# Tuning a nanobody against a type VI secretion system-associated protein

The target is a type VI secretion system-associated protein, or possibly one domain of it. The site is a surface of β-strands and adjoining loops, where hydrophobic side chains lie among charged ones.

Target sequence: MKRLILALVIGASFSANAGVEKVGSWITKSETNKMTDQTDFVALNTSPDTYNKAGSTRETTLVLRCSDNKTDVYLSFSDYMGSDSPRITMRLDDGKPVKKTWGGGEGGDAAFAPQPIQFIKELAKHKKVIFGFEPYGTTMQVVEFDLSEIDKVLENLSQACKWK

Starting nanobody (VHH) sequence: QVQLQESGGGLVQPGGSLRLSCAASGRTISGSDLSWFRQAPGKEREFVAVAYAKGGSTFYADSVQGRFTVSRDDAKNTVYLQMNSLKPEDTAVYYCAIKGDMLSISGGYYWGQGTQVTVSA

The predicted pose of the binder on its target:
């Protein structure tokens, strides 16, 4: 009886989507708008901390974005936060927790930092950031973000939006 | 590009019912949360309900809890809002919404054109 040993060669494919990269805890995308010739950039950091709302698992993402020469930094809660401006508690590394009121987003599921460039530069001095928040109809949730490699993200973001 | 089209609005007496529909095109909805919002004249747009992508879970604003039911039919690429026990305070333009891909340049929400609901005493 001949034993057929089928060796499955699994070739590693190193194909990447155009402009999408993984940089530590960040997923980044760079894109040139053919109509304006501007380079836009986005970086996503999805916290491994999740919570349940009405039987659905909710994720929180920290977003750094350059779009049409506008820099934004915001939390995407993937959850409605209420009609008022979002109130958050923020802690950098092992530092003191501070309460902040940030600007709300279009769908009521985001919180925008009021001085995004200053805030990004502050984040870049730290290894982690922790946010506390209360989604509509729930209790306080706490999520942590690993800021490793933010210096590389910040370099691309600042080049796209032309600031130092 | 996602396009959303609402229908089913109209004039109704207090205590009446309406069913709104929102048909999506240009993208499947099966992986996305689908929301209803409303805006009364002179007021900010406010949340009404969400149909979450997984588990058939729904969530409602306090003002409509127990009166409104959101549902989705992913095969028809459509979200619905059943509105019962309507009150004059429910008078608004109703919008369906779907969150854009965070990796996209826009990164925001896609909105329909809205459908008018009028509950007149």
């Amino acid at each position: 009886m001949k034993r057929l040993i089928l060796a499955l060669v699994i070739g590693a494919s190193f194909s990447a989507n155009a402009g999408v990269e993984k940089v530590g805890s960040w997923i980044t995308k760079s894109e040139t708008n053919k109509m304006t010739d501007q380079t836009d950039f986005v970086a996503l950091n999805t916290s491994p901390d999740t919570y349940n709302k009405a039987g659905s698992t909710r994720e929180t993402t920290l977003v750094l974005r350059c779009s049409d020469n506008k820099t934004d930094v915001y939390l995407s809660f993937s959850d409605y936060m209420g009609s008022d401006s979002p109130r958050i508690t923020m802690r950098l590394d092992d530092g003191k927790p501070v309460k902040k009121t940030w600007g709300g987003g279009e769908g009521g599921d985001a919180a925008f930092a009021p001085q995004p460039i200053q805030f990004i530069k502050e984040l870049a001095k730290h290894k982690k950031v922790i946010f506390g928040f209360e989604p509509y109809g729930t209790t306080m949730q706490v999520v942590e973000f690993d800021l490793s490699e933010i210096d590389k993200v910040l370099e691309n973001l600042s080049q796209a939006c032309k600031w130092k | 590009q996602v396009q959303l089209q609402e229908s089913g609005g109209g004039l109704v007496q207090p205590g009446g019912s309406l069913r709104l529909s929102c048909a999506a095109s240009g993208r499947t909805i099966s992986g996305s949360d689908l929301s209803w919002f409303r805006q009364a004249p002179g007021k900010e747009r406010e949340f009404v309900a969400v149909a979450y992508a997984k588990g058939g879970s729904t969530f409602y604003a306090d003002s409509v809890q127990g009166r409104f039911t959101v549902s989705r039919d992913d095969a028809k690429n459509t979200v619905y809002l059943q509105m019962n026990s309507l009150k004059p305070e429910d008078t608004a333009v109703y919008y369906c919404a779907i969150k854009g891909d965070m990796l996209s340049i826009s990164g925001g929400y896609y909105w329909g054109q809205g459908t008018q609901v009028t509950v007149s005493a």

All structures and effects on binding described here are computed, not measured. Residues are numbered sequentially along each chain, without an antibody numbering scheme.

At the start, the binder's CDR3 loop sets Met102 and Leu103 against target Leu44, while its Lys99 pairs with target Asp109. In CDR1, Asp33 forms a salt bridge with target Arg58. In CDR2, Tyr52 rests against that same arginine, and Phe59 meets target Lys53 and Tyr136. This nanobody is our first working design, the best so far, on which the next design is built.

## 1. D33N, Y52V, S57T, S106D

With these substitutions, the predicted affinity for the target falls sharply. No reliable pose emerges, so we can reason only from the old contacts. D33N removes the charge that pairs with target Arg58, and Y52V removes the ring beside it, a plausible double loss. We keep the starting design.

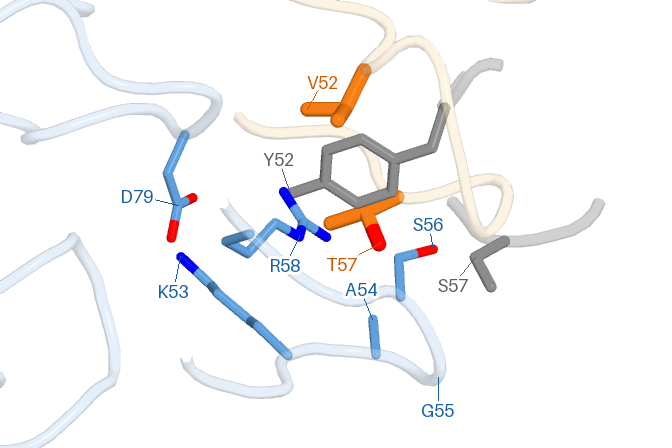
Y52V and S57T near target Ala54, Ser56 and Arg58, with old side chains in gray, new ones in orange and target residues in blue. The close-ups each come from a single predicted structure, whose polar contacts are dashed; a bond that most other predictions lack is treated as absent in the text.

## 2. L103F, S106G, G107L, Y109F

According to the prediction, these CDR3 substitutions make the binder worse at holding the target. Binder Phe103 adds target Val42 to its neighbors, and Leu107 reaches target Arg65, Tyr74 and Phe112. However, Y109F removes a hydroxyl, and the residue loses its hydrogen bonds to target Asp109 and Glu106. The extra packing may not repay that loss, and the working design stands.

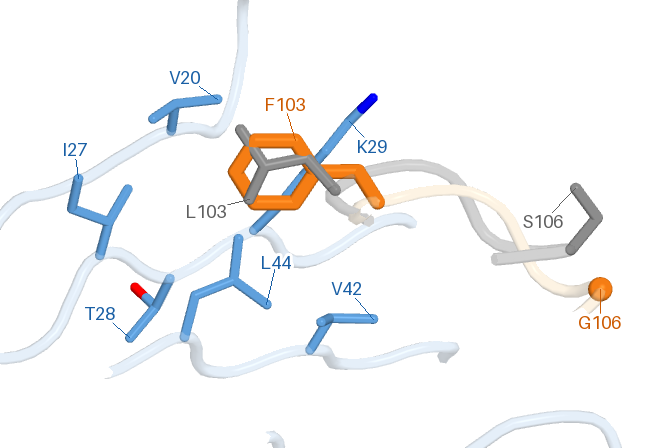
L103F and S106G, shown with target Ile27, Lys29, Val42 and Leu44.

## 3. Y52E, S57T, F59W, G108E

With this set, the modelled complex seems much more loosely bound. Binder Glu52 gains a salt bridge to target Arg58, but binder Asp33 loses its own, so one pairing merely replaces another. The bulkier Trp59 lies against target Asp79 and Tyr80 instead of Lys53 and Tyr136. Either rearrangement could be costly, and nothing is kept.

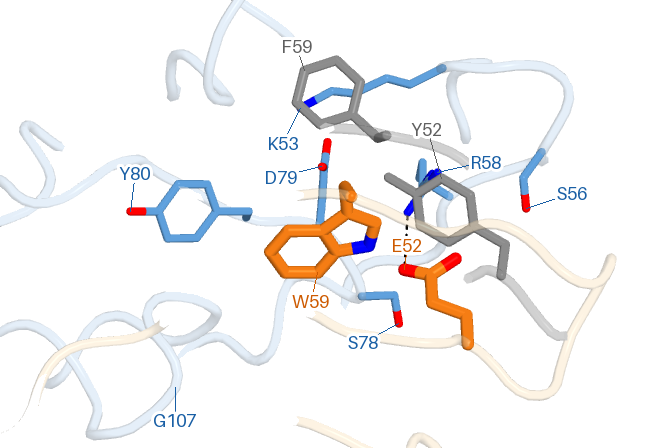
F59W and Y52E among target Lys53, Arg58, Asp79 and Tyr80.

## 4. L103K, G107A, G108R, Y109N

Computed against the working design, these substitutions are strongly negative for binding. Binder Lys103 brings a charge next to hydrophobic target Leu44 and leaves Ile27 and Lys29, while the shorter Asn109 no longer reaches target Asp109. Outside CDR3, the salt bridge from binder Asp33 also breaks. We discard the set.

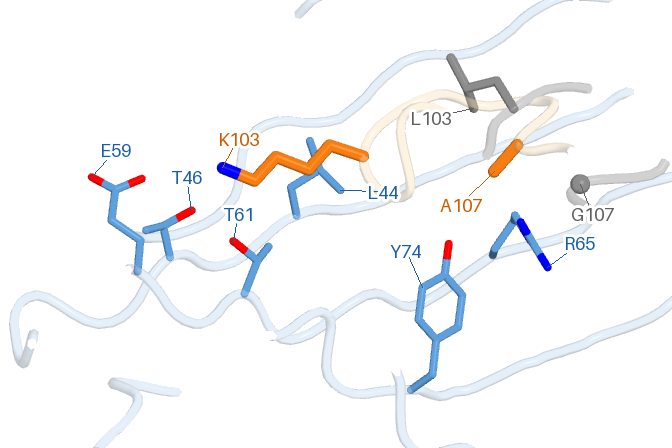
L103K and G107A near target Leu44, Thr61, Arg65 and Tyr74, with the old binder laid onto the new pose.

## 5. M102L, G107P

With M102L and G107P, the predicted affinity rises. Binder Leu102 keeps methionine's contacts with target Leu44 and Thr61, adds Val63 and Ser76, and forms a backbone hydrogen bond with target Arg65. Binder Pro107 settles against that arginine, which glycine only grazed.

Branched leucine may fit the strands more snugly, and proline may stiffen CDR3, though we cannot separate their contributions. Both enter the working design.

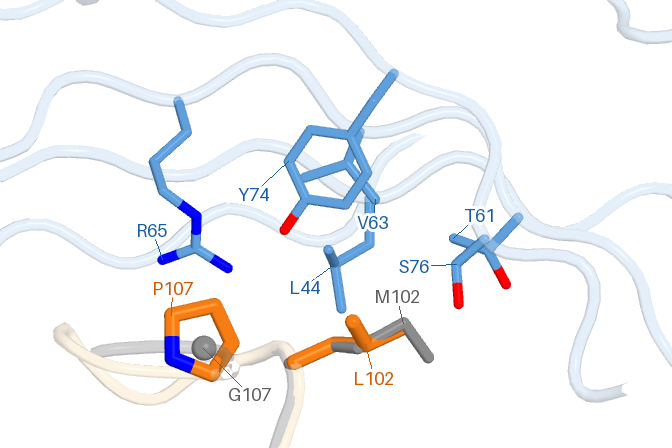
M102L and G107P beside target Leu44, Thr61, Val63, Arg65 and Ser76.

## 6. A53G, K99R, L102M, P107G

These substitutions are predicted to weaken the binder's hold. Binder Arg99 bonds to target Ser76 and Asp109 much as lysine does, and position 53 makes no lasting contact either way. The likelier cause is undoing design 5, which gives up the packing on target Val63, Ser76 and Arg65. Design 5 remains the working design.

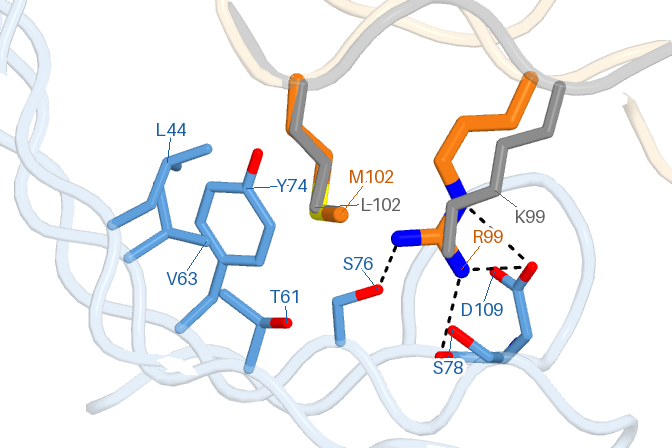
L102M and K99R with target Leu44, Val63, Ser76 and Asp109.

## 7. D33S, L103F

With D33S and L103F, the predicted complex seems far looser. Binder Phe103 spreads beyond target Leu44 onto Ile27, Lys29 and Val42. Neutral Ser33, however, cannot form the salt bridge to target Arg58. That loss is a reasonable suspect, although phenylalanine may carry its own cost, since touching more residues need not mean fitting better. Neither is kept.

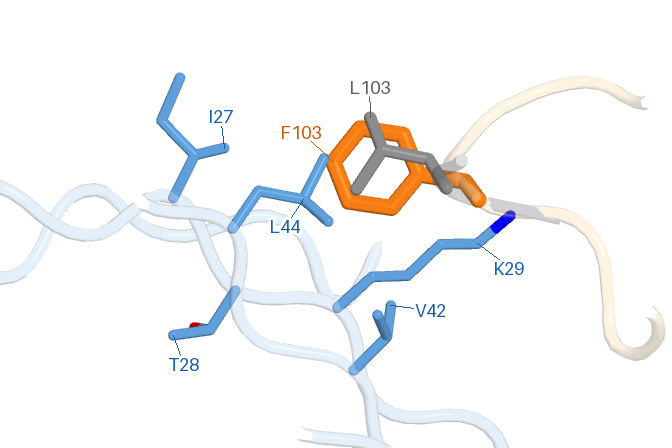
L103F against target Ile27, Lys29, Val42 and Leu44.

## 8. Y52M, K99Y

For Y52M and K99Y, the computed outcome is strongly negative for binding. Binder Tyr99 lacks the charge to pair with target Asp109, and flexible Met52 only brushes target Arg58. The pose shifts, and binder Asp33 loses its salt bridge too, suggesting that these contacts help orient the nanobody. We stay with design 5.

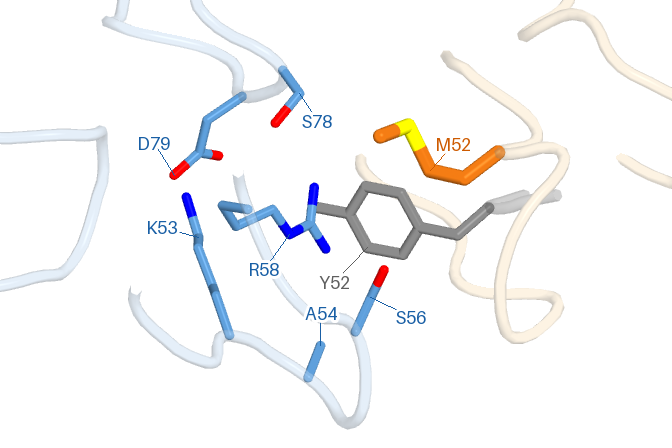
Y52M near target Ser56, Arg58 and Ser78.

## 9. Y52P, F59V, L102K, L103P

With these four substitutions, the expected affinity drops steeply. The binder cannot be placed with confidence, so its new contacts are unknown. Two CDR2 aromatics and two CDR3 leucines, all previously packed against the target, disappear together, and the prolines may also distort their loops. The working design is unchanged.

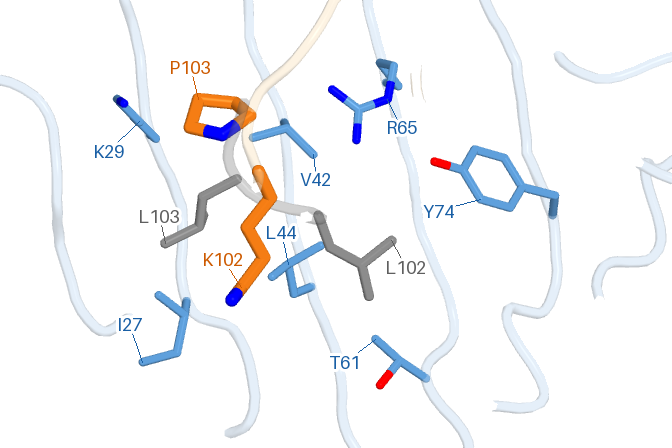
L102K and L103P near target Leu44, Thr61 and Arg65, with the variant laid onto the earlier design's pose.

## 10. K54D, G100R, I105F, Y109H

According to the prediction, this set makes the binder better at holding the target. Where binder Ile105 touches target Glu31 and Asp40, the broad ring of Phe105 also covers Lys29, Ser30, Phe41 and Val42. In CDR2, Asp54 hydrogen-bonds to target Ser56, and its negative charge may suit the neighborhood of target Arg58 better than lysine does.

Binder His109 preserves hydrogen bonds to target Glu106 and Asp109, while Arg100 finds no consistent partner. No single substitution can claim the gain, and all four join the working design.

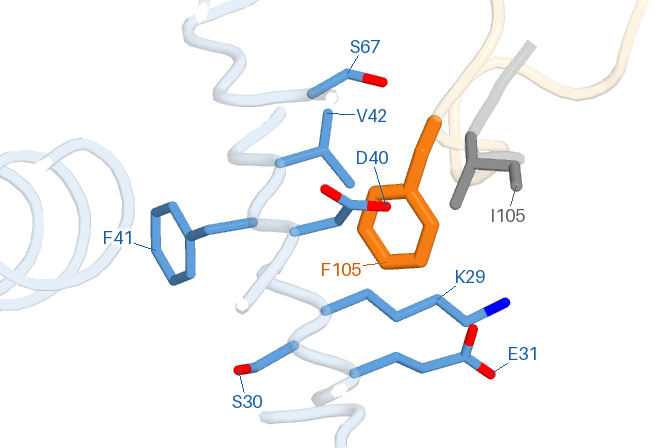
I105F with target Lys29, Ser30, Glu31, Asp40, Phe41 and Val42.

## 11. Y52F, T58I, F59S, L103M

With these substitutions, the modelled complex seems much less tightly bound. The binder's small Ser59 loses the packing on target Lys53 and Tyr136, and in a shifted pose Phe52 moves to target Ser78 and Asp79. Binder Asp33 leaves target Arg58 and ends up near target Asp109, where like charges probably repel. Wider contacts from binder Met103 do not rescue the set, so we keep design 10.

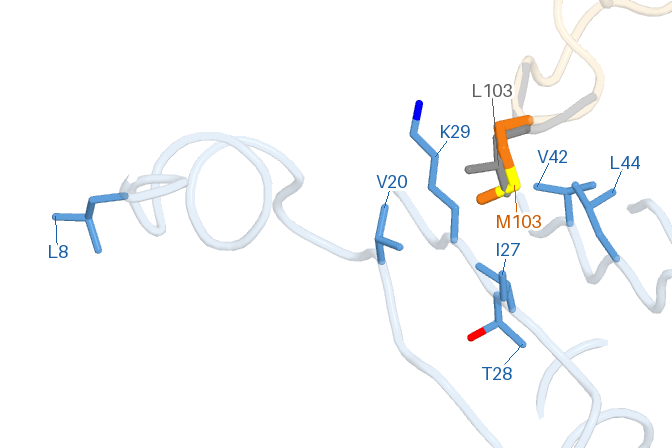
L103M among target Val20, Ile27, Lys29, Val42 and Leu44.

## 12. S32I, L34V, A53G, G56D

Computed against the working design, these substitutions are positive for binding. None of these CDR1 and CDR2 positions touches the target consistently, before or after, so their contacts do not explain the result. An indirect effect on loop shape is possible. All four are carried forward.

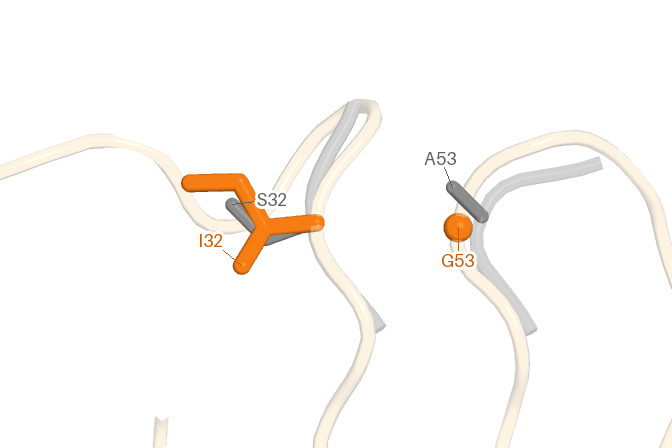
A53G and S32I, with no target residue close enough to be drawn.

## 13. S57G, L103G, F105H, P107S

With this set, the predicted affinity falls a long way. Binder Gly103 has no side chain to lay against target Lys29 and Leu44, and Gly57 loses the hydrogen bond to the backbone of target Ala54. Binder His105 and Ser107 gain hydrogen bonds to target Glu31 and Arg65, respectively, but give up packing. Exchanging nonpolar contact for polar bonds appears a poor trade here, and design 12 stands.

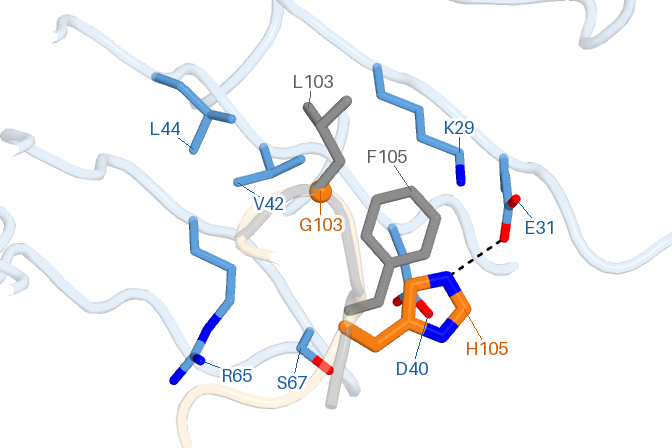
F105H and L103G near target Lys29, Glu31, Asp40 and Leu44.

## 14. Y52W, D54N, L103R, F105L

In the prediction, these substitutions leave the binder less able to hold the target. Binder Trp52 and Leu105 retain their predecessors' packing partners, although Leu105 loses a backbone hydrogen bond with target Ser67. Neutral Asn54 still makes hydrogen bonds but forfeits the salt bridge that Asp54 forms with target Arg58 in the working design. That loss may contribute, as may placing charged Arg103 beside target Leu44. We keep none of them.

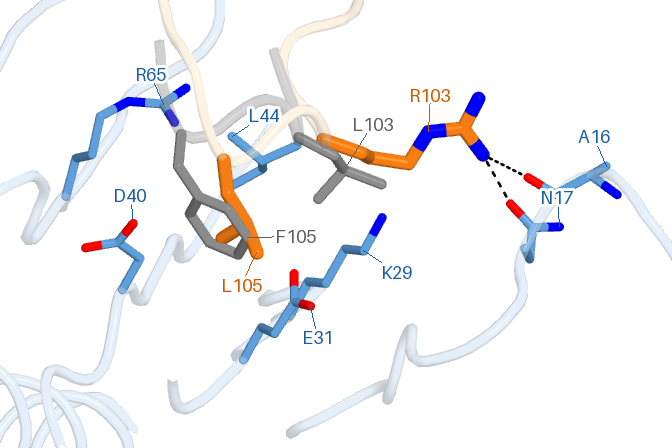
F105L and L103R with target Asn17, Lys29, Glu31, Asp40 and Leu44.

## 15. T58Q, F59R

With T58Q and F59R, the computed complex seems far more loosely bound. Binder position 58 only skims target Ala54 in either form. Binder Arg59 still lies against target Lys53 and Tyr136, and even bonds to the tyrosine's backbone, but it puts a positive charge beside the lysine. Repulsion is a likely explanation, and the working design keeps both original residues.

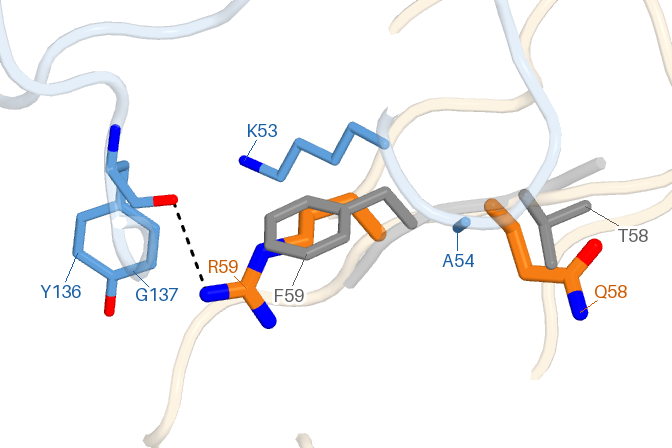
F59R and T58Q beside target Lys53, Ala54 and Tyr136.

## 16. L102N, L103H

For L102N and L103H, the computed effect on binding is strongly negative. Binder Asn102 loses its contacts with target Leu44, Thr61, Ser76 and Arg65, and His103 scarcely reaches target Leu44. Because only these two residues change, the result points to the leucine pair. Polar replacements probably gain little by leaving water for this partly hydrophobic patch. Both leucines stay.

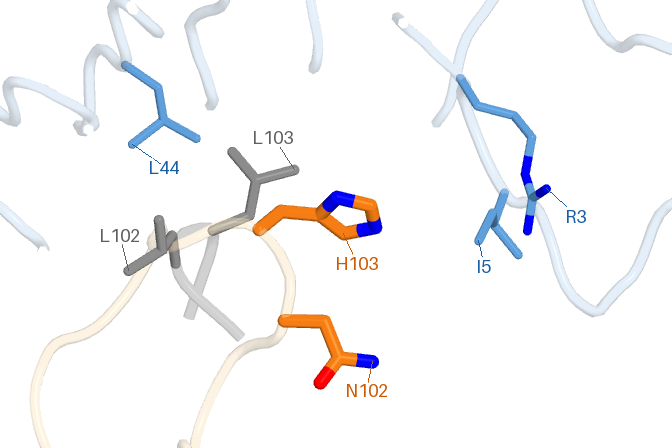
L102N and L103H with target Arg3, Ile5 and Leu44, the old binder laid onto the new pose.

## 17. D54S, L102F, S104P, F105V

With these substitutions, the predicted affinity declines sharply. The binder's small Val105 loses phenylalanine's broad packing, while Phe102 retains only target Leu44, suggesting that shape matters as well as hydrophobicity. Binder Pro104, which has no amide hydrogen, loses the backbone bond with target Arg65, and Ser54 gives up the salt bridge to target Arg58. Any of these could contribute, and the set is dropped.

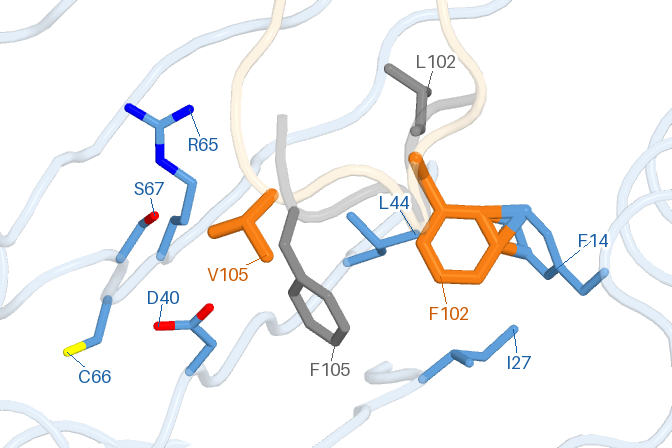
F105V and L102F near target Asp40, Leu44, Arg65 and Ser67.

## The resulting nanobody

Design 12 is the best overall, with a confidently modelled interface and far better predicted binding than the start. It carries S32I, L34V, A53G, K54D, G56D, G100R, M102L, I105F, G107P and Y109H.

Final sequence: QVQLQESGGGLVQPGGSLRLSCAASGRTISGIDVSWFRQAPGKEREFVAVAYGDGDSTFYADSVQGRFTVSRDDAKNTVYLQMNSLKPEDTAVYYCAIKRDLLSFSPGHYWGQGTQVTVSA

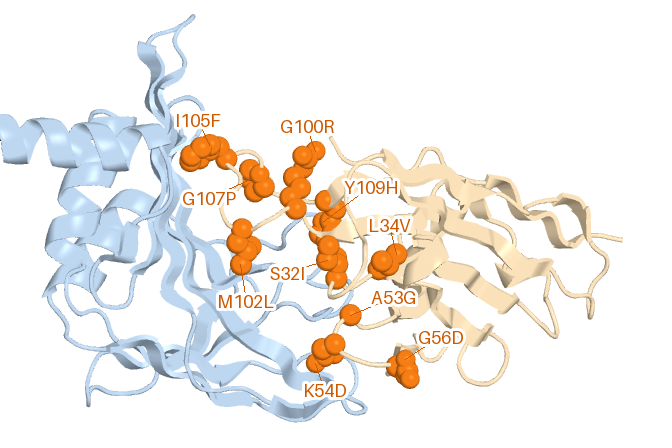
The whole final complex, with the target in pale blue, the binder in pale orange and side chains that differ from the start as orange spheres.

## What this target wants from a binder

Every design changes several residues, so preferences at single positions are inferences. On the strands, the predictions favor a hydrophobic CDR3: leucines at 102 and 103 around target Leu44, a broad nonpolar side chain at 105 across target Lys29 to Glu31 and Asp40 to Val42, and proline at 107 against target Arg65. This loop also makes backbone hydrogen bonds with target Arg65 and Ser67.

Around that patch, they favor complementary charges. Binder Asp33 and Asp54 pair with target Arg58, and binder Lys99 with target Asp109, supported by a hydrogen-bonding side chain at binder position 109. Aromatic rings complete the interface: binder Tyr52 on target Ser56 and Arg58, Phe59 on target Lys53 and Tyr136, and the unvaried framework residues Phe37, Phe47 and Trp111 on neighboring target loops.

The predictions disfavor designs that neutralize those salt bridges, put polar or charged residues at binder positions 102 and 103, shrink the side chain at 59, 103 or 105, or bring a positive charge next to target Lys53.